# Substitutions in an antibody Fv against a Microvirgula HMA domain-containing protein

Target, an HMA domain-containing protein from Microvirgula: MPDRELSKCRDIVVLAEPDAAAALLGRLPGVSAQAFPDQQRVTVRYDVDQHQYQQLRALLLQCGFPLEDSHYARMRDALIDYSESVQLHNLGVPATALKSREAYMHVYEQHMHGDHDATPEELRREL

Starting Fv, numbered sequentially along each chain: VH: QVQLQESGAEVMKPGASVKISCKATGYKFKNYIMEWMKQRPGGGLEYIGEIFPKLGLIYYNEKFKGKATFTADTSSNTAYMQLSSLTSEDSAVYYCARYDYNNYYWGQGTTLTVSS VL: DIELTQSPATLSVTPGDSVSLSCRASQSVRSYLHWYQQKSHEPPRLLIKYASTLVSGIPSRFSGSGSGTDFTLSINSVETEDFGMYFCGQSAGRPITFGGGTKLEIK

Modelled complex:
């Protein structure tokens, strides 16, 4: 019963190279993703207790993919993020345990190519 | 057209190290994860790990930690895998591969033979 | 690691026969199971993604079914170009893992 409600199918508008974005997301365990380049859209499927919409978007931003940033997109994204946070709360999973971009990235071993990189665009948003 | 060209076959002695290259053409190399696979004769495929060149992010299958080391050179669009402390168990065909949402692109394979 | 067990190890058939290949996972992989074909001296080729989705360009005689732990690749009316090795692979957990393969050979 709860497992059927855990599955999510979400659209992410990716303004450039949606095929590369879908390929990146599809390498995550338990994620499937398909690009529709003519619509600048990626459809992503996941279980909410393994991945969250907010964290998947943050990964794309950190990897340099430009995402839609309109009034409508912000409202849609906020509603989705809120819905998933309520579901995780009801399951007893603290939101802070699953939403950290750095916790998400810790599954990789990082090899930084130079410490001189400019701050990525997404890191200068209001934090 | 996406193409992955691997370096040529290698014959090595136990205890040595080898570096296999995978040159990518036909796509934006740094924007896609490159995977490495091992296939022993008569055996199935084993996933060694992957590298995302844009950020230098690497995942190693625990079985291959300490054995394989990934690097990437974005100026030459080439991924590398180094295998260290070679044994006969390392004799296999090694593939680089690149996934996208509809296709899986593979190199032609690099045959490694480790013999005394 | 999630283990994938394929059966049978070898399947000998005549062109025109219909066949089914089995893949069983040691724990649920839901629908994150994929099927590959490998011919002699070639890298693998993806046939079926996510248990049942036929990859573009793959003949419709190939189909996949199953969910959870039990999966089947079916080939309706085997053709001569279909002989070779078939692997299942899973992307539900890391590391991704593959089955040992089923060899489809001419009788």
């Amino acid at each position: 019963m709860p497992d059927r409600e855990l599955s999510k199918c979400r659209d992410i508008v990716v303004l450039a190279e949606p095929d590369a974005a879908a390929a990146l997301l599809g390498r995550l365990p338990g994620v499937s993703a398909q690009a529709f380049p003519d619509q600048q859209r990626v459809t992503v499927r996941y279980d909410v207790d393994q991945h969250q919409y907010q964290q998947l978007r943050a990964l794309l931003l950190q990897c340099g993919f430009p995402l839609e940033d309109s009034h409508y997109a912000r409202m849609r994204d906020a509603l989705i993020d809120y819905s998933e946070s309520v579901q995780l709360h009801n399951l007893g999973v603290p939101a802070t345990a699953l939403k950290s971009r750095e916790a998400y990235m810790h599954v990789y071993e990082q090899h930084m190519h130079g410490d001189h990189d400019a701050t990525p665009e997404e890191l200068r948003r209001e934090l | 057209q996406v193409q992955l060209q691997e370096s040529g076959a290698e014959v090595m002695k136990p205890g040595a190290s080898v570096k296999i290259s995978c040159k990518a053409t036909g796509y934006k190399f740094k924007n896609y994860i490159m995977e490495w696979m091992k296939q022993r004769p008569g055996g199935g495929l084993e996933y060694i790990g992957e590298i995302f060149p844009k950020l230098g992010l690497i995942y190693y299958n625990e079985k291959f930690k300490g054995k394989a080391t990934f690097t990437a050179d974005t100026s030459s669009n080439t991924a590398y895998m180094q295998l260290s402390s070679l044994t006969s168990e390392d004799s296999a065909v090694y593939y680089c591969a690149r996934y996208d949402y509809n296709n899986y692109y593979w190199g032609q394979g690099t045959t490694l033979t480790v013999s005394s | 690691d999630i283990e994938l067990t394929q059966s049978p190890a070898t399947l000998s058939v005549t062109p025109g026969d219909s066949v089914s290949l089995s893949c069983r996972a040691s724990q649920s992989v839901r629908s994150y199971l994929h099927w590959y074909q490998q011919k002699s001296h070639e890298p693998p080729r993806l046939l079926i993604k996510y248990a049942s989705t036929l990859v573009s360009g793959i003949p419709s005689r190939f189909s996949g079914s199953g969910s959870g732990t039990d999966f089947t690749l079916s080939i309706n009316s085997v053709e001569t170009e279909d002989f070779g090795m078939y692997f299942c692979g899973q992307s539900a957990g890391r590391p991704i893992t593959f089955g040992g393969g089923t060899k489809l050979e001419i009788k």

All structures and changes in binding came from prediction, not measurement.

## Step 1: VH Y32E and VL G93L

VH Tyr32 lay against target Ala20 and Ala23, hydrogen-bonding to the former's backbone, while VL Gly93 grazed target Pro29. With these substitutions, the Fv ended up with far worse predicted binding and could not be placed reliably. The glutamate may have been repelled by nearby target Asp19.

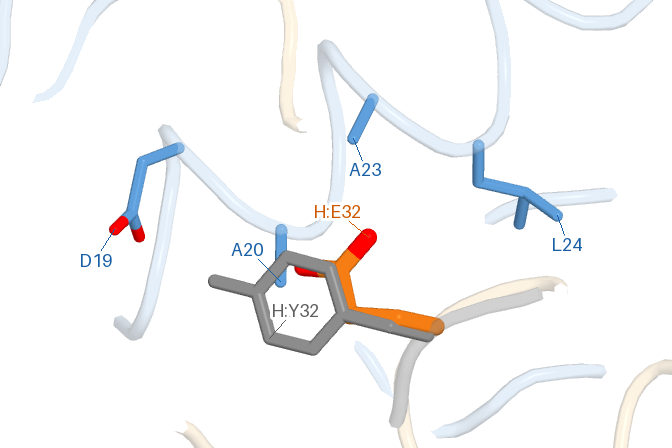
VH Y32E near target Asp19, Ala20 and Ala23, with the old side chain gray, the new one orange and target residues blue. These views use one predicted model apiece and draw its polar contacts as dashes; the text follows the consensus of the predictions, so the two can differ.

## Step 2: VH F52L/K54R

VH Phe52 rested on target Cys63, whose backbone accepted a hydrogen bond from VH Lys54. The variant was predicted to bind much less strongly than the incumbent, still the starting design. No dependable pose emerged, but leucine perhaps covered this hydrophobic spot less fully than a ring.

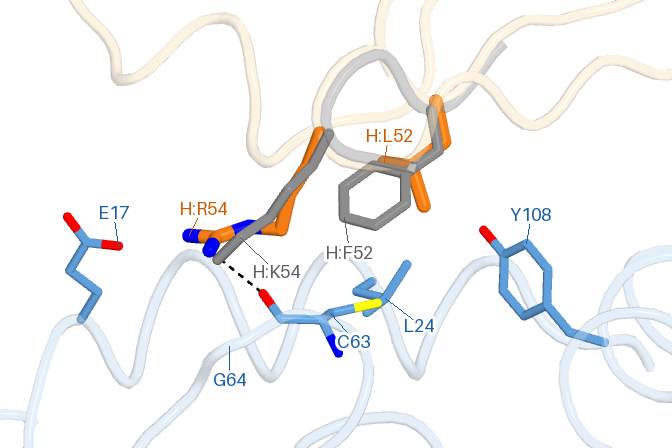
VH F52L/K54R near target Glu17, Leu24 and Cys63.

## Step 3: VH L57H and VL Y32I/Y50W

VH Leu57 touched target Met105 and Tyr108, VL Tyr32 met target Gly30 and Val31, and VL Tyr50 met target Ser32. The model indicated that these substitutions likely diminished binding greatly, leaving the pose uncertain. One possible cause was that isoleucine could not supply the tyrosine's hydrogen bond to the target Gly30 backbone.

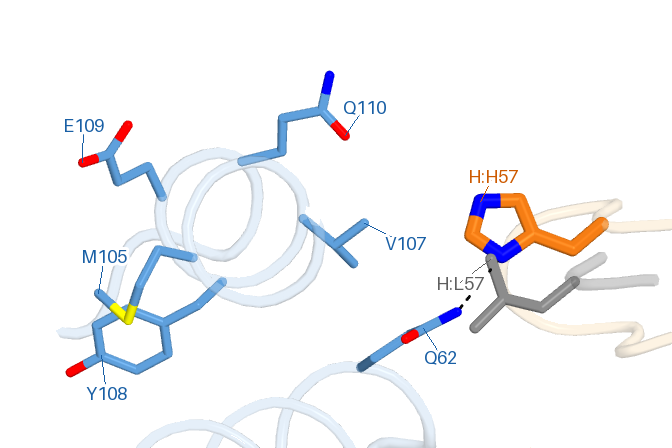
VH L57H near target Met105, Val107 and Tyr108.

## Step 4: VH K54R and VL R94Y

VH Lys54 bonded to the target Cys63 backbone, and VL Arg94 contacted target Pro29 and Tyr108. According to the prediction, the pair made the Fv far better at holding the target, and this variant became the incumbent.

VL Tyr94 kept both contacts and added target Val107, while VH Arg54 only brushed target Cys63 and Gly64. Elsewhere, VH Tyr104 gained a hydrogen bond to target Arg27, and VH Tyr60 left target Glu109. A ring plausibly suited the nonpolar proline and valine, though neither substitution was tested alone.

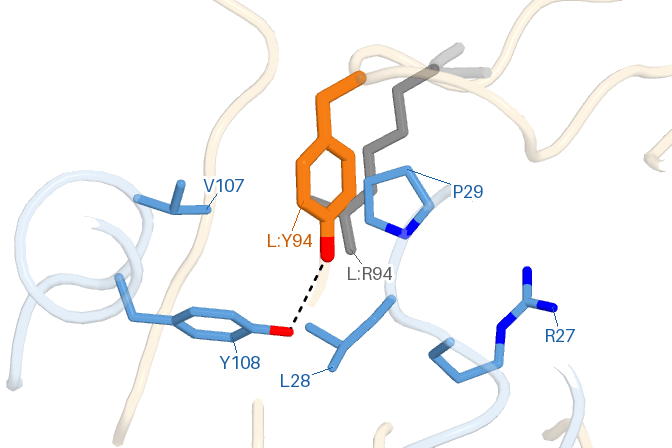
VL R94Y near target Pro29, Val107 and Tyr108.

## Step 5: VH Y32E and VL R30Q

VH Tyr32 covered target Asp19, Ala20 and Ala23; VL Arg30 formed a salt bridge with target Asp47 and a hydrogen bond with Gln50. Computed binding ended up far worse, with no credible pose. Adding an acid near one aspartate and removing a base from another probably spoiled the charge match.

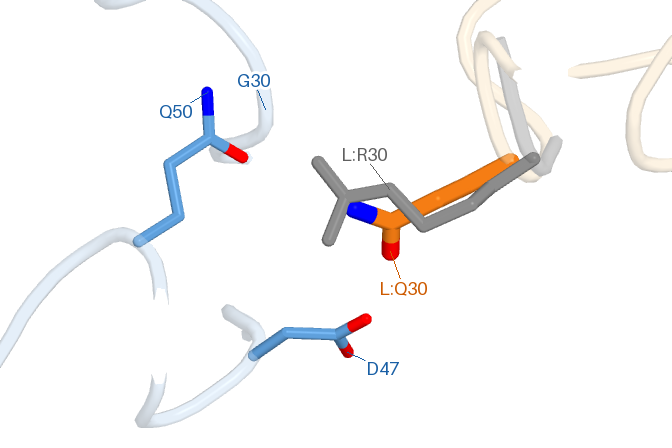
VL R30Q near target Gly30, Asp47 and Gln50.

## Step 6: VH N31S and VL I96F

VH Asn31 only skimmed target Glu17, Ala20 and Phe65, as VL Ile96 did target Arg27. The variant was predicted to bind more strongly than the incumbent and replaced it.

VH Ser31 hydrogen-bonded to target Glu17, and VL Phe96 settled against target Arg27 and Pro29. VH Arg54 also gained a salt bridge to target Glu17 and a hydrogen bond to the Cys63 backbone. Better polar pairing, fuller packing or both may have helped.

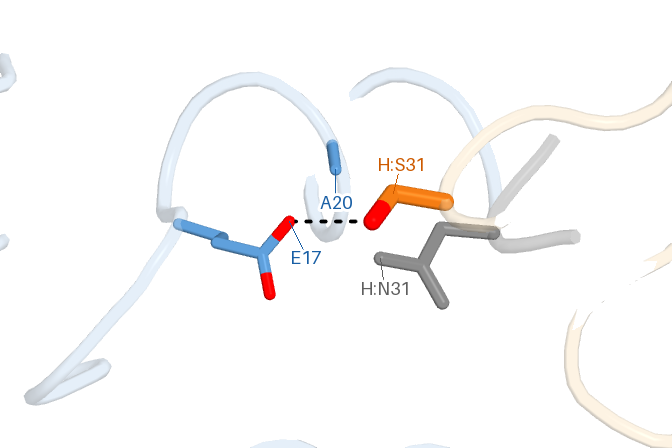
VH N31S near target Glu17 and Ala20.

## Step 7: VH I58L/Y101T and VL Y50S

VH Ile58 had no lasting contact, VH Tyr101 spanned target Asp19, Ala22, Gln34 and Ala35, and VL Tyr50 touched target Ser32. By the model's account, the substitutions likely had little effect on binding, so the incumbent stayed. VH Leu58 grazed the target, VH Thr101 retained only target Ala22, and VL Ser50 lost contact, suggesting that neither ring was essential.

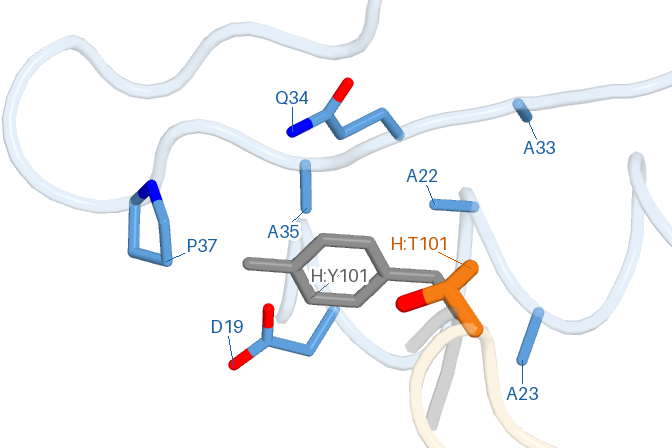
VH Y101T near target Asp19, Ala22 and Gln34.

## Step 8: VH R54I and VL Y94E

VH Arg54 linked target Glu17 and Cys63, while VL Tyr94 leaned on target Pro29. The prediction made this variant much worse at holding the target and gave no reliable pose. Isoleucine could form neither of the arginine's polar bonds, and glutamate probably suited the nonpolar proline poorly.

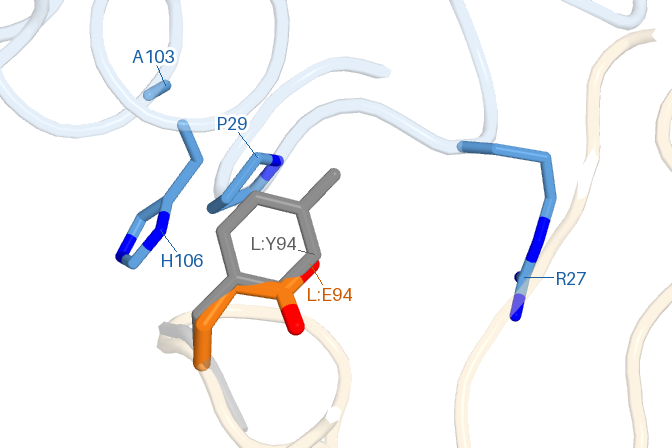
VL Y94E near target Arg27, Pro29 and Ala103.

## Step 9: VL A92G/Y94Q/F96P

The VL Ala92 backbone bonded to target Gln50, VL Tyr94 touched target Pro29, and VL Phe96 touched target Arg27 and Pro29. Predicted binding ended up about as before, and the incumbent was kept.

VL Gly92 and Gln94 preserved their predecessors' contacts, whereas VL Pro96 made no stable ones. A new hydrogen bond from VH Tyr32 to target Asp19 may have offset that loss.

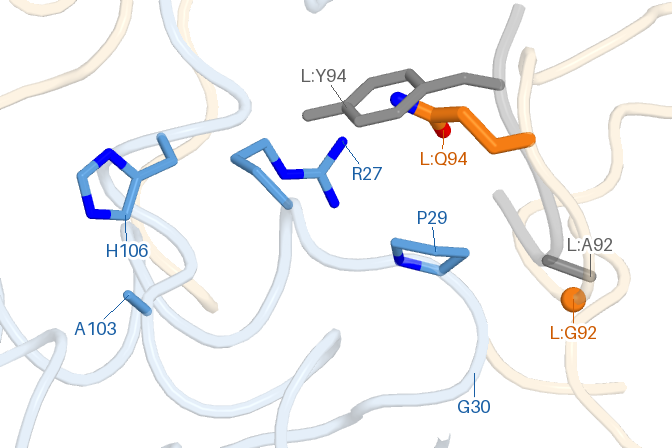
VL A92G/Y94Q near target Pro29 and Gly30.

## Step 10: VH F52R/I58V and VL F96Y

VH Phe52 sat on target Cys63, VH Ile58 lacked a steady partner, and VL Phe96 met target Arg27 and Pro29. The variant was computed to bind far less strongly than the incumbent, and its placement was uncertain. As in step 2, losing the VH Phe52 ring was a plausible but unisolated cause.

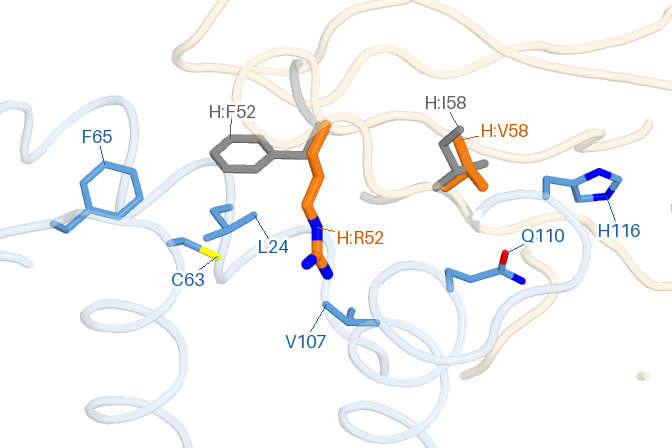
VH F52R/I58V near target Leu24, Cys63 and Phe65.

## Step 11: VH E50W/L57Y/I58H

In the incumbent, VH Glu50 and Ile58 made no persistent contacts, and VH Leu57 just reached target Cys63 and Val107. The model suggested that the trio likely enhanced binding, and all three were carried forward.

VH Tyr57 lay against target Gln62, Cys63 and Val107, VH Trp50 brushed target Arg27, and VH His58 remained free. Additional contacts joined VH Glu35 to target Arg27, VL Tyr32 to target Ser32, and VL Ala92 to the target Gly30 backbone. The larger rings may have filled space and seated both chains more snugly.

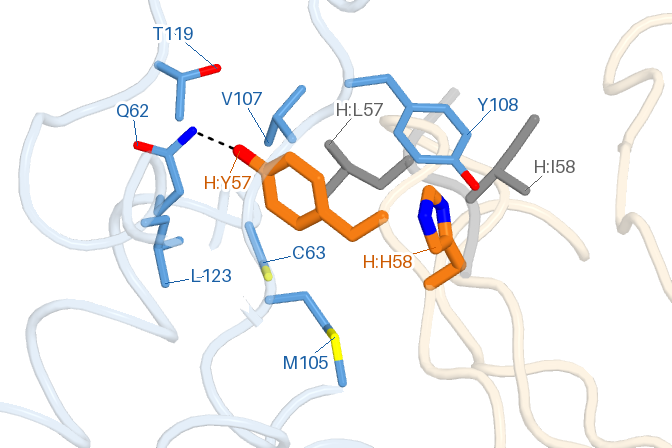
VH L57Y/I58H near target Gln62, Cys63 and Val107.

## Step 12: VH E35W/Y57R/Y101N

VH Glu35 formed a salt bridge with target Arg27, VH Tyr57 covered the target Cys63 patch, and VH Tyr101 touched target Gln34. As predicted by the model, the substitutions left the Fv far worse at holding the target, without a trustworthy pose. Since step 7 had tolerated losing VH Tyr101, the broken salt bridge or the loss of VH Tyr57 seemed likelier causes.

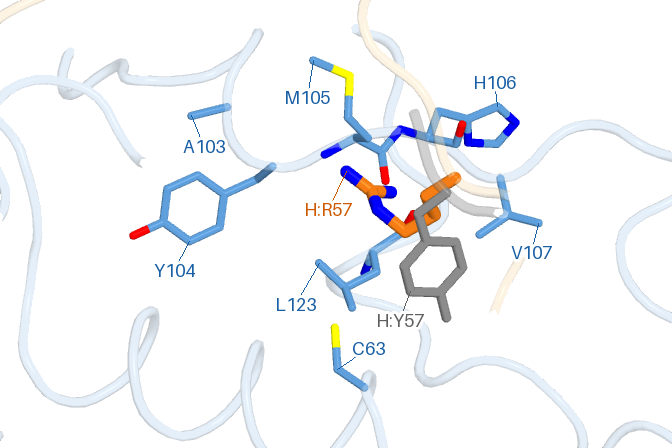
VH Y57R near target Cys63 and Val107.

## Step 13: VH Y32G/H58R

VH Tyr32 rested on target Asp19, Ala20 and Ala23, while VH His58 had no regular partner. Modelled binding ended up roughly unchanged, and the incumbent stayed.

VH Gly32 lost those contacts, but VH Arg58 reached target Gln110 and formed a salt bridge with Asp115, and VH Tyr101 regained target Asp19, Ala22 and Ala35. Although these gains may have compensated, the result hinted that VH Y32E had suffered more from its charge than from the missing ring.

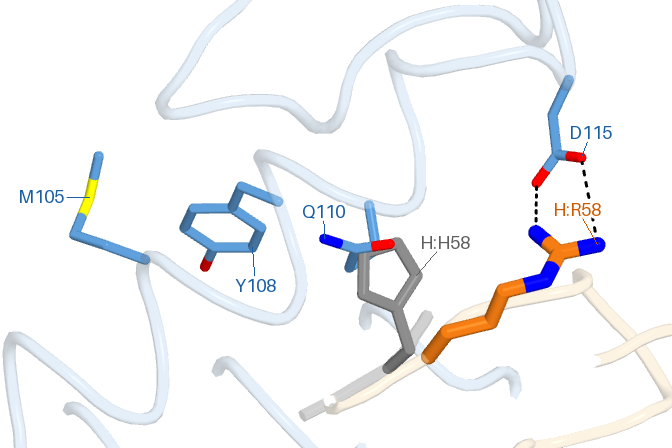
VH H58R near target Gln110 and Asp115.

## Step 14: VH Y101L and VL A92W

VH Tyr101 touched target Gln34, and the VL Ala92 backbone bonded to target Gly30 and Gln50. The variant was predicted to bind about as strongly as the incumbent and was not adopted.

VH Leu101 met target Asp19, Ala22 and Ala23. VL Trp92 kept the backbone bonds and covered target Gly30, Asp47 and Gln50, while VL Arg30 lost its packing against target Asp47 and paired with Asp3. Gains and losses apparently cancelled.

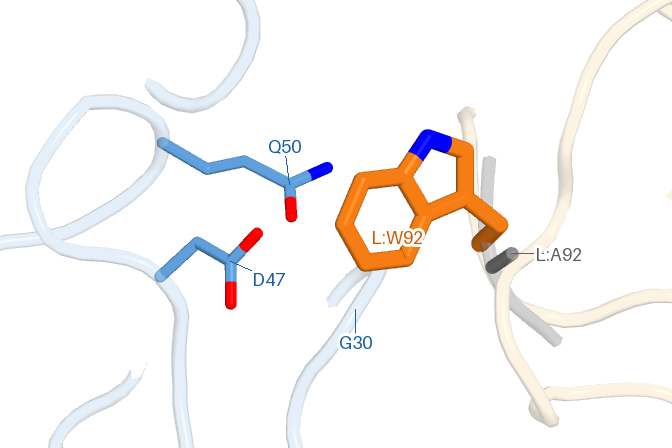
VL A92W near target Gly30, Asp47 and Gln50.

## Best design: VH N31S/E50W/K54R/L57Y/I58H and VL R94Y/I96F

The best design combined steps 4, 6 and 11. It had a confidently modelled interface and was predicted to bind far better than the start.

Final sequence: VH: QVQLQESGAEVMKPGASVKISCKATGYKFKSYIMEWMKQRPGGGLEYIGWIFPRLGYHYYNEKFKGKATFTADTSSNTAYMQLSSLTSEDSAVYYCARYDYNNYYWGQGTTLTVSS VL: DIELTQSPATLSVTPGDSVSLSCRASQSVRSYLHWYQQKSHEPPRLLIKYASTLVSGIPSRFSGSGSGTDFTLSINSVETEDFGMYFCGQSAGYPFTFGGGTKLEIK

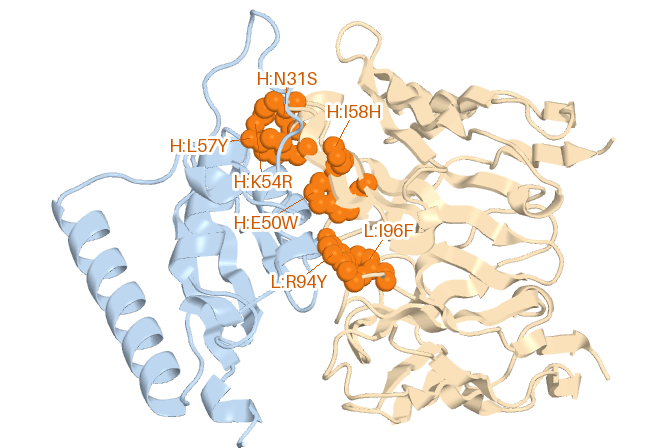
The final complex, with the target pale blue, the Fv pale orange and substituted side chains as orange spheres.

The predictions favored surrounding target Arg27 and Pro29 with an acid at VH 35 and aromatics at VH 99, VH 104, VL 94 and VL 96, although the two VL rings were replaceable in one combination. They also favored rings at VH 52 and 57 over target Cys63, VH Ser31 and Arg54 facing target Glu17, and VL Arg30 facing target Asp47. VL Tyr32 and the VL 91–92 backbone supplied hydrogen bonds to target Gly30.

VH 58, VH 101, VL 50 and VL 92 tolerated other side chains. With the caveat that substitutions always came in groups, the predictions argued against acids at VH 32 or VL 94, removing the rings at VH 52, VH 57 or VL 32, and breaking the salt bridges to target Glu17, Arg27 or Asp47.